# Minibinder design against a Cellvibrionaceae cell division inhibitor

The target is a cell division inhibitor from Cellvibrionaceae.

Target sequence: MSTAFQLNYSPAHSAATVAVPPITAPKPQKASSDITELVLTKHSPDAKQLLLPMLAHLSQDSERWITWICDHKVDRNKLADYGVDTDKIRIIYSNQPEDTHWILWEALNAGTSHTVIAAPGDLNDEAMRHFENAAQLGNSRGLFIRYR

Starting binder: MSEREIERQIRRIEEAVEEYLEEYDVSEEEFYDLLLAIFKVYDPLFGEGPTEIELRFRNLDENGDYRTLTIIFEIDASGNILRIEIRPRRRRR

In silico complex, binder last:
Amino acid sequence: MSTAFQLNYSPAHSAATVAVPPITAPKPQKASSDITELVLTKHSPDAKQLLLPMLAHLSQDSERWITWICDHKVDRNKLADYGVDTDKIRIIYSNQPEDTHWILWEALNAGTSHTVIAAPGDLNDEAMRHFENAAQLGNSRGLFIRYR
Amino acid sequence: MSEREIERQIRRIEEAVEEYLEEYDVSEEEFYDLLLAIFKVYDPLFGEGPTEIELRFRNLDENGDYRTLTIIFEIDASGNILRIEIRPRRRRR
Repeated sequence: MSTAFQLNYSPAHSAATVAVPPITAPKPQKASSDITELVLTKHSPDAKQLLLPMLAHLSQDSERWITWICDHKVDRNKLADYGVDTDKIRIIYSNQPEDTHWILWEALNAGTSHTVIAAPGDLNDEAMRHFENAAQLGNSRGLFIRYR
Repeated sequence: MSEREIERQIRRIEEAVEEYLEEYDVSEEEFYDLLLAIFKVYDPLFGEGPTEIELRFRNLDENGDYRTLTIIFEIDASGNILRIEIRPRRRRR
């Protein structure tokens, strides 16, 4: 009963630091695709606006993190206004491609995230296979946002 | 768009792609969740005209060959589906 949550984290620290939840036993067998790409065009809705209802839905009844790897500042009050359970959302700030790819791989592979949302840019087939394998190993799902 | 209209639009899409979802091992739950999110925001997102949204579902089969199911919708400013395009791909050449 001593400590129930992470008191040492701050928005600035969480931008570069992976939050570690309590012990997780990733057990449910995945029954979905490894990676889903959402491909948008200049005529498409702004990805930030589209992601809000997705986050709100994904955060309900989730037993594991919904991890969102972002290159911009996120307003948690706006998430809550849309109905997002922000206690279930782990936001990791990353604005350099090499760091983003490593963080993405680890988040998919670790088994601590139900869904990992990122915009990793254009990926070749080798990189996609690495992320697909990581998702399978972690029993997680990747949701990649891409503009065409 | 009311919740009943959203459900009707989702059902129309699901009926069009159902056989492909099964063939490509795409979860109906995953697909429904994505569509629901898209249609819940259609008014703020589709302001000036038709919007094209493309979903690509990628996975590996047990032989290490990946499969990609691509589904493209064109949706007008009122949330009506103008076009559904399905591009199945089972193996790389």

All structures and outcomes here are computed predictions, with no experimental confirmation.

## 1. Glu30Leu, Phe57Leu, Leu60Ile

In the starting binder, helical Glu30 hydrogen-bonds to target Ser33 and Thr36. On the first strand, Phe57 rests against the same pair and Leu60 against target Gln136. Replacing them leaves a weaker predicted binder.

The pose shifts, with Leu30 against target Thr36 and Arg141, Leu57 against Thr36 alone, and Ile60 beside Arg129 and Glu132. Lost polar contacts may contribute, but no single replacement can be blamed.

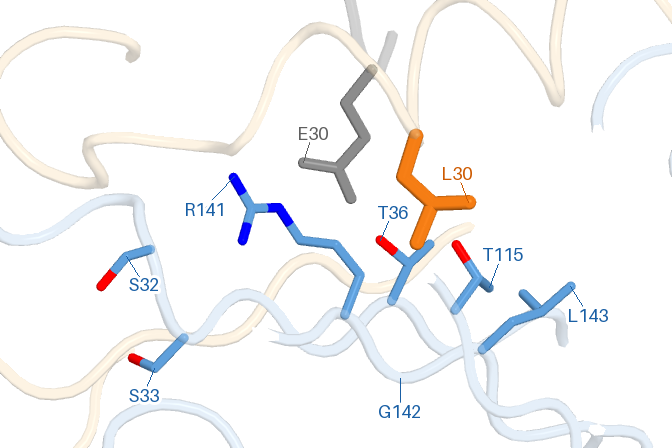
Glu30Leu near target Ser33, Thr36 and Arg141, with the old side chain gray, the new one orange and target residues blue. Here and below, any dashes link polar atoms that lie close in one sampled model; the text follows the consensus of the predictions, so the two can differ.

## 2. Glu30Met

Here only Glu30, the partner of target Ser33 and Thr36, changes. The binder bearing Glu30Met is predicted to engage the target less tightly than the current lead, still the starting design.

Met30 lies against target Asp34 and Arg141. The binder moves and loses the backbone bond from its Arg58 to target Asp34, a rearrangement that may matter more than the missing carboxylate.

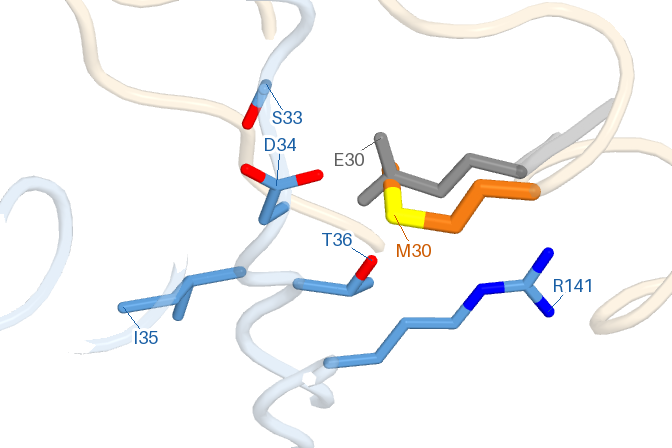
Glu30Met near target Ser33, Asp34, Thr36 and Arg141, with the old binder overlaid on the new pose.

## 3. Ala37Arg, Glu54Leu, Leu60Ser

Binder Ala37 sits against Pro53 and Met54 in a target helix. Glu54 pairs with target Val39 and forms a salt bridge with Arg148, while Leu60 touches Gln136. In this model, the replacements appear to leave the binder much worse at binding.

Arg37 reaches target His57, Leu54 keeps the backbone pairing without the salt bridge, and Ser60 bonds to target Asp34 and Gln136. The pose shifts, perhaps because arginine is too bulky for the space between the helices.

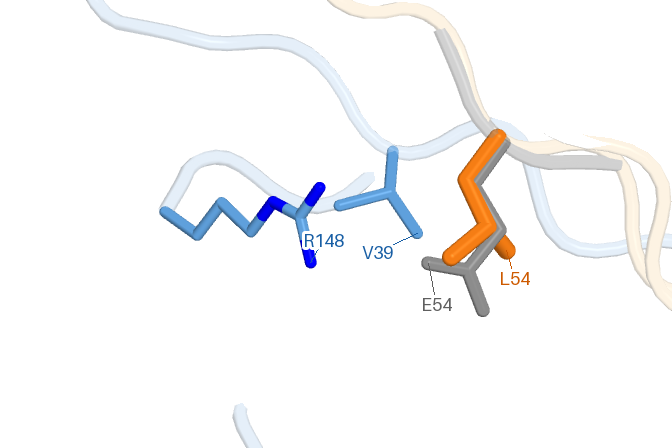
Glu54Leu near target Val39 and Arg148, with the old binder overlaid on the new pose.

## 4. Leu60Lys

Binder Leu60 offers a nonpolar side chain to target Gln136. The Leu60Lys variant's predicted binding is stronger than that of the current lead, and it becomes the new lead.

Lys60 still lies against target Gln136 and now hydrogen-bonds to it and to Asn133. Lysine probably suits this polar patch because its carbon chain preserves packing while its amine donates to the amides.

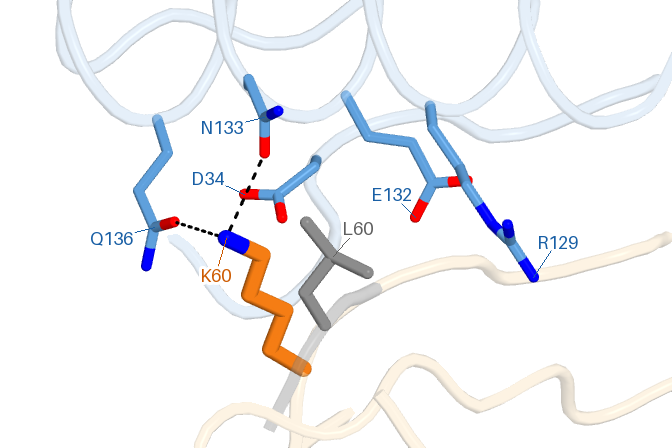
Leu60Lys near target Asn133 and Gln136.

## 5. Val26Ile, Glu30Lys, Arg56Lys

Binder Val26 grazes target Ser33, and Glu30 bonds to Thr36. Arg56 lies across target Glu37 and Val39, forming a salt bridge with the glutamate. Against the current lead, this candidate likely loses on binding by a wide margin.

In a shifted pose, Ile26 has no lasting contact and Lys56 lacks the salt bridge. Lys30 pairs with target Asp34 but sits near positive Arg141. Repulsion and the lost bridge are both plausible costs.

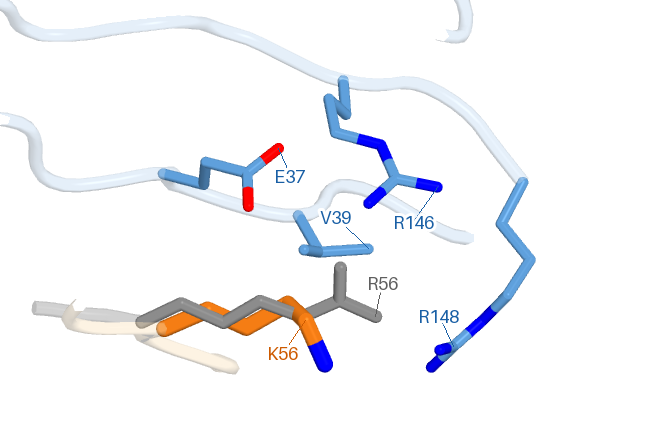
Arg56Lys near target Glu37, Val39, Arg146 and Arg148.

## 6. Ala37Ser, Gly47Gln, Arg58His

Binder Ala37 touches target Pro53 and Met54, and loop residue Gly47 has no regular partner. Arg58 pairs with the backbone of target Asp34 and Ile35, touches Met128, and forms salt bridges with Glu37 and Glu132. The variant's predicted grip tightens, and all three replacements are carried forward.

Ser37 keeps alanine's contacts, and Gln47 brushes target His43. His58 retains the pairing and packing, trading the salt bridges for a hydrogen bond to target Glu37. Binder Asn59 and Arg89 gain bonds to target Glu132 and Asp125, respectively. A compact ring may fit here better, though the credit cannot be divided.

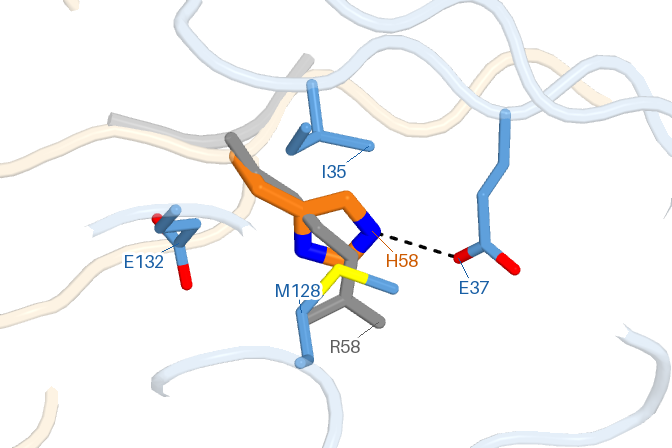
Arg58His near target Ile35, Glu37, Met128 and Glu132.

## 7. Glu54Thr

In the current lead, Glu54 touches target Val39 and pairs with its backbone. Glu54Thr leaves an about equally good predicted binder and is not kept.

Thr54 preserves both interactions, suggesting that the strand pairing matters more here than charge.

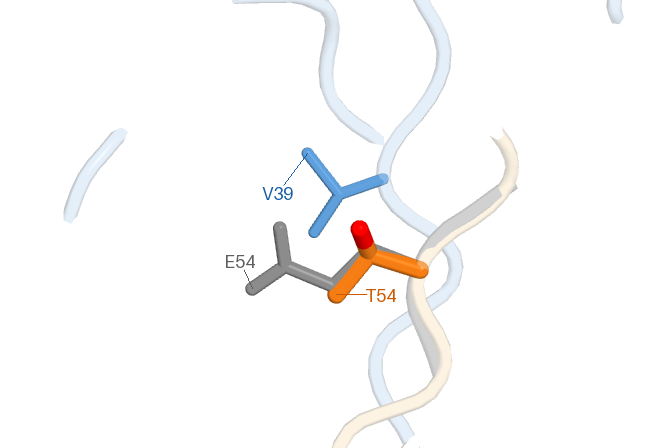
Glu54Thr beside target Val39.

## 8. Asp25Ser, Pro50Asn, His58Pro

Binder loop residues Asp25 and Pro50 skim the target near Ser32 and His43, respectively, while His58 pairs with target Asp34 and Ile35. The binder bearing these replacements is predicted to engage far less tightly than the current lead.

Ser25 and Asn50 remain marginal. Pro58 touches target Ile35 and Met128, but the backbone bonds vanish and the pose shifts. Proline lacks an amide hydrogen, making broken strand pairing the likeliest cause.

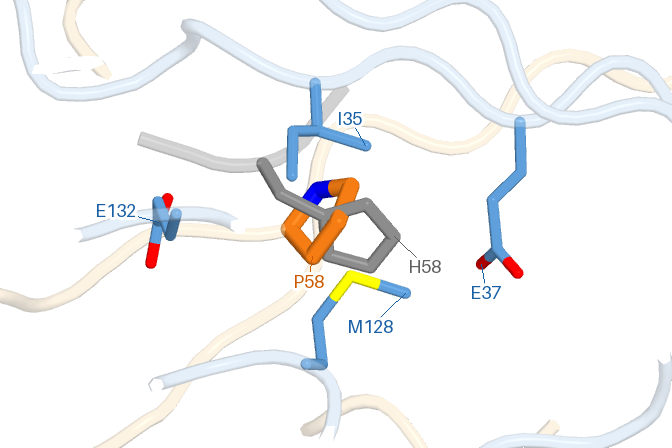
His58Pro near target Ile35, Glu37, Met128 and Glu132.

## 9. Glu52Leu, Phe57Trp, Lys60Arg

Binder Glu52 bonds through its backbone to target Ser44, Phe57 touches Ser33 and Thr36, and Lys60 bonds to Gln136. In this model, the changes appear to leave the binder worse at binding.

Leu52 and Arg60 keep those bonds, but Trp57 touches only target Thr36, and binder Asn59 loses its bond to target Glu132. The larger side chains may displace the strand, as the pose moves.

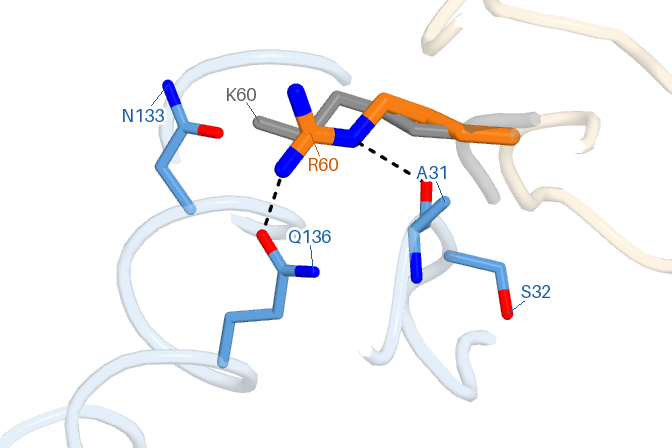
Lys60Arg near target Ser32, Asn133 and Gln136.

## 10. Tyr24Asn, Gln47Thr, Phe57Asn

Binder Tyr24 and Gln47 lightly touch target Ser32 and His43, respectively, and Phe57 leans on Ser33 and Thr36. This variant's computed binding is much weaker than that of the current lead.

Asn24 and Thr47 make no persistent contact, while Asn57 hydrogen-bonds to target Asp34 and Thr36 in an altered pose. Those bonds may be a poor substitute for the ring's packing.

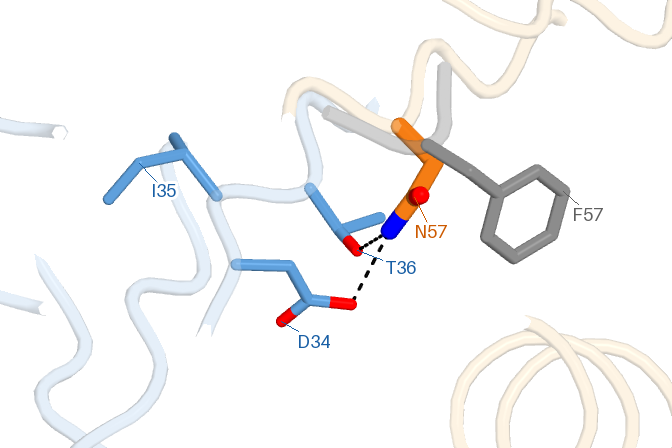
Phe57Asn near target Asp34, Ile35 and Thr36, with the old binder overlaid on the new pose.

## 11. Val41Ala

Binder Val41 nestles among target Pro45, Gln49, Leu50 and Pro53. Against the current lead, Val41Ala likely ties on binding, so valine stays.

Ala41 reaches only target Leu50, suggesting that the other contacts add little.

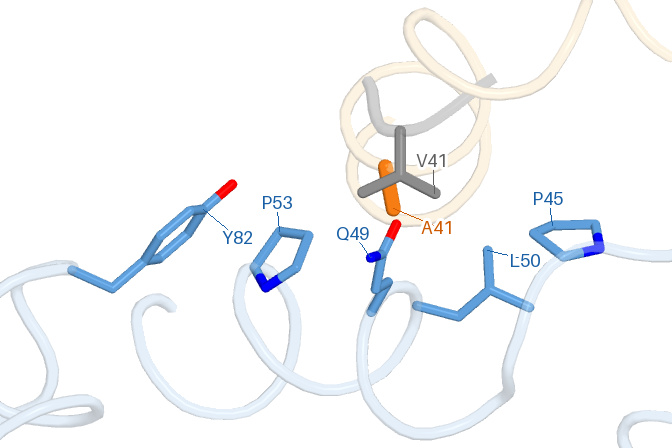
Val41Ala near target Pro45, Gln49, Leu50 and Pro53.

## 12. Glu52Leu, Glu54Asp, Lys60Phe

Binder Glu52, Glu54 and Lys60 hydrogen-bond to target Ser44, Val39 and Gln136, respectively. With these replacements, the predicted grip loosens sharply.

Asp54 gains a salt bridge with target Arg148, but Leu52 loses its bond and Phe60 lies against target Arg129 and Glu132. The pose shifts, and binder Arg56 loses its bridge to target Glu37. Loosening at both ends of the strand may explain the result.

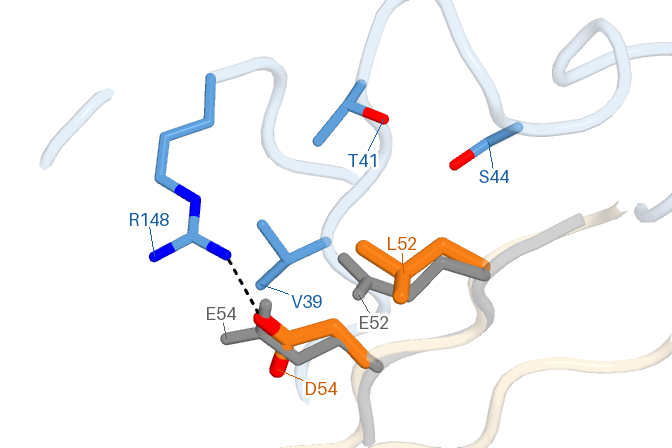
Glu54Asp and Glu52Leu near target Val39, Ser44 and Arg148, with the old binder overlaid on the new pose.

## 13. Asp25Gly

Binder Asp25 only grazes target Ser32 and Ser33. Asp25Gly leaves a binder of similar predicted strength and is not adopted.

Gly25 is just as peripheral, so the side chain probably contributes little.

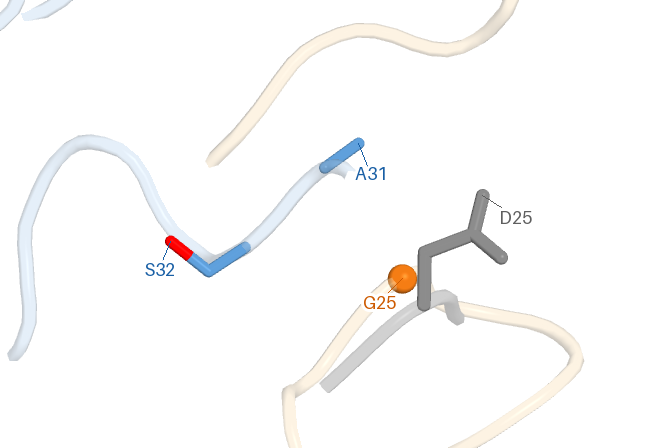
Asp25Gly near target Ala31 and Ser32.

## 14. His58Val, Tyr66Trp, Arg89Lys

Binder His58 sits among target Ile35, Glu37, Met128 and Glu132. On the next strands, Tyr66 hydrogen-bonds to target Asn133 and Arg89 forms a salt bridge with Asp125. The binder bearing these replacements is expected to engage much less tightly than the current lead.

The pose shifts and Val58 keeps only backbone pairing with target Ile35. Trp66 touches target Asn133 without bonding, and Lys89 loses its partner. Together these losses probably weaken the hold on this target helix.

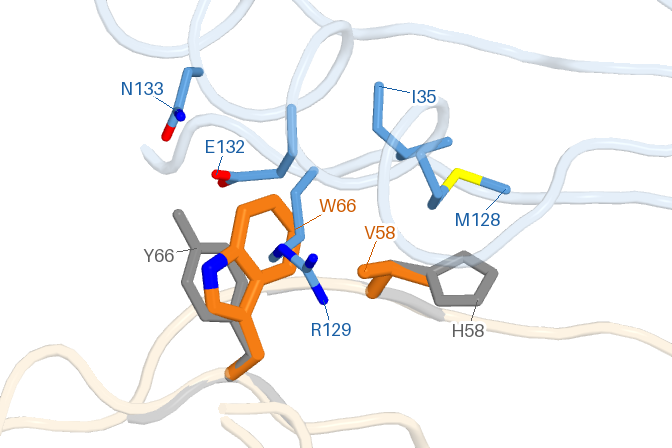
His58Val and Tyr66Trp near target Ile35, Met128, Glu132 and Asn133, with the old binder overlaid on the new pose.

## 15. Glu30Leu

In the current lead, Glu30 bonds to target Ser32 and forms a salt bridge with Arg141. In this model, Glu30Leu appears to leave the binder no better or worse at binding, and it is not retained.

Leu30 merely brushes target Thr36 and Arg141, so the carboxylate seems dispensable in this background. Unlike the earlier candidates altered here, this one holds its pose.

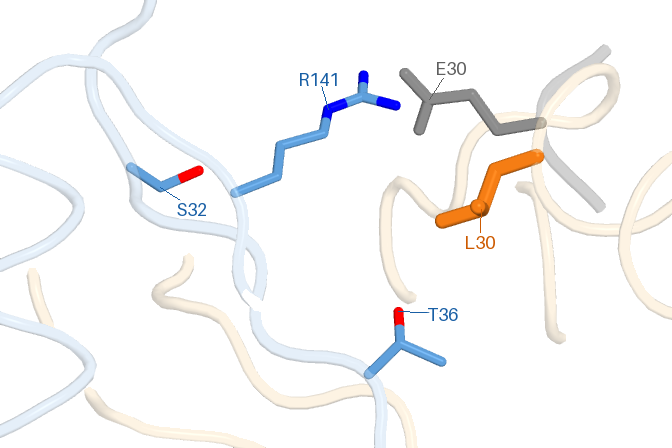
Glu30Leu near target Ser32, Thr36 and Arg141.

## 16. Asp33Leu

Binder Asp33 touches and hydrogen-bonds to target His57. The Asp33Leu variant's predicted binding is on par with that of the current lead, which stands.

Leu33 keeps only the packing, which appears to suffice.

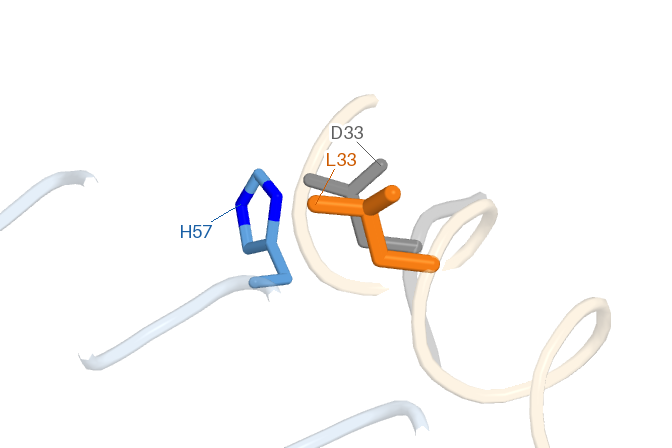
Asp33Leu beside target His57.

## 17. Val41Ile

Binder Val41 contacts target Pro45, Gln49, Leu50 and Pro53. Against the current lead, Val41Ile likely ties on binding and is not kept.

Ile41 retains all but target Pro45, in a shifted pose. As with alanine, side-chain size seems to matter little over this range.

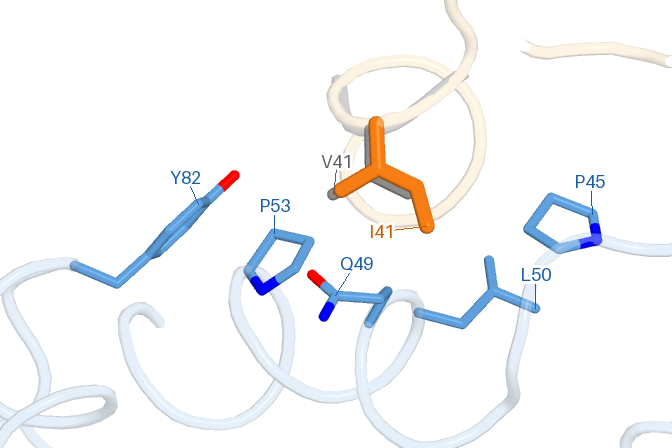
Val41Ile near target Pro45, Gln49, Leu50 and Pro53, with the old binder overlaid on the new pose.

## Final design

Candidate 6 is the best overall, with stronger predicted binding than the start. It carries Ala37Ser, Gly47Gln, Arg58His and Leu60Lys.

Final sequence: MSEREIERQIRRIEEAVEEYLEEYDVSEEEFYDLLLSIFKVYDPLFQEGPTEIELRFHNKDENGDYRTLTIIFEIDASGNILRIEIRPRRRRR

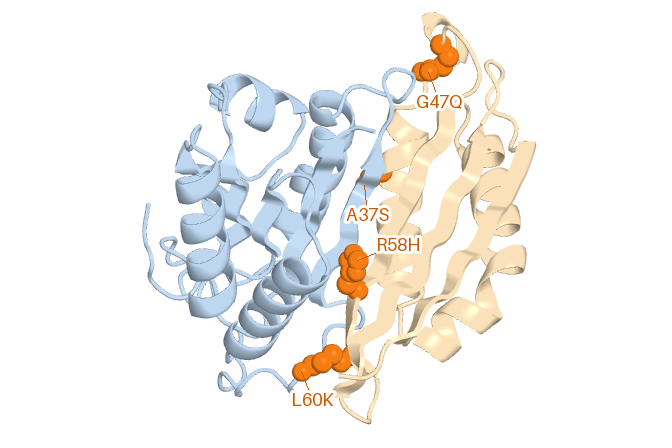
The final complex, with the target pale blue, the binder pale orange and the changed side chains as orange spheres.

## What the target wants

The predictions favor a binder strand, residues 54 to 58, paired with target Asp34 to Val39, alongside a helix whose Leu34, Ser37 and Ile38 cover target Leu50, Pro53 and Met54. The clearest side-chain preference is lysine over leucine at binder position 60, facing target Gln136.

Evidence from combined replacements favors a small residue at binder position 37, arginine at 56 for target Glu37, phenylalanine at 57 for packing, and histidine at 58 for packing and hydrogen bonding. It also supports keeping Tyr66 and Arg89 opposite target Asn133 and Asp125. Binder positions 25, 33, 41 and 54 tolerate the single replacements tried, while 30 accepts leucine in the final design but fares worse with methionine in the starting one.

The predictions argue against proline in the paired strand, bulk at binder position 37, positive charge near target Arg141, and nonpolar residues at binder position 60.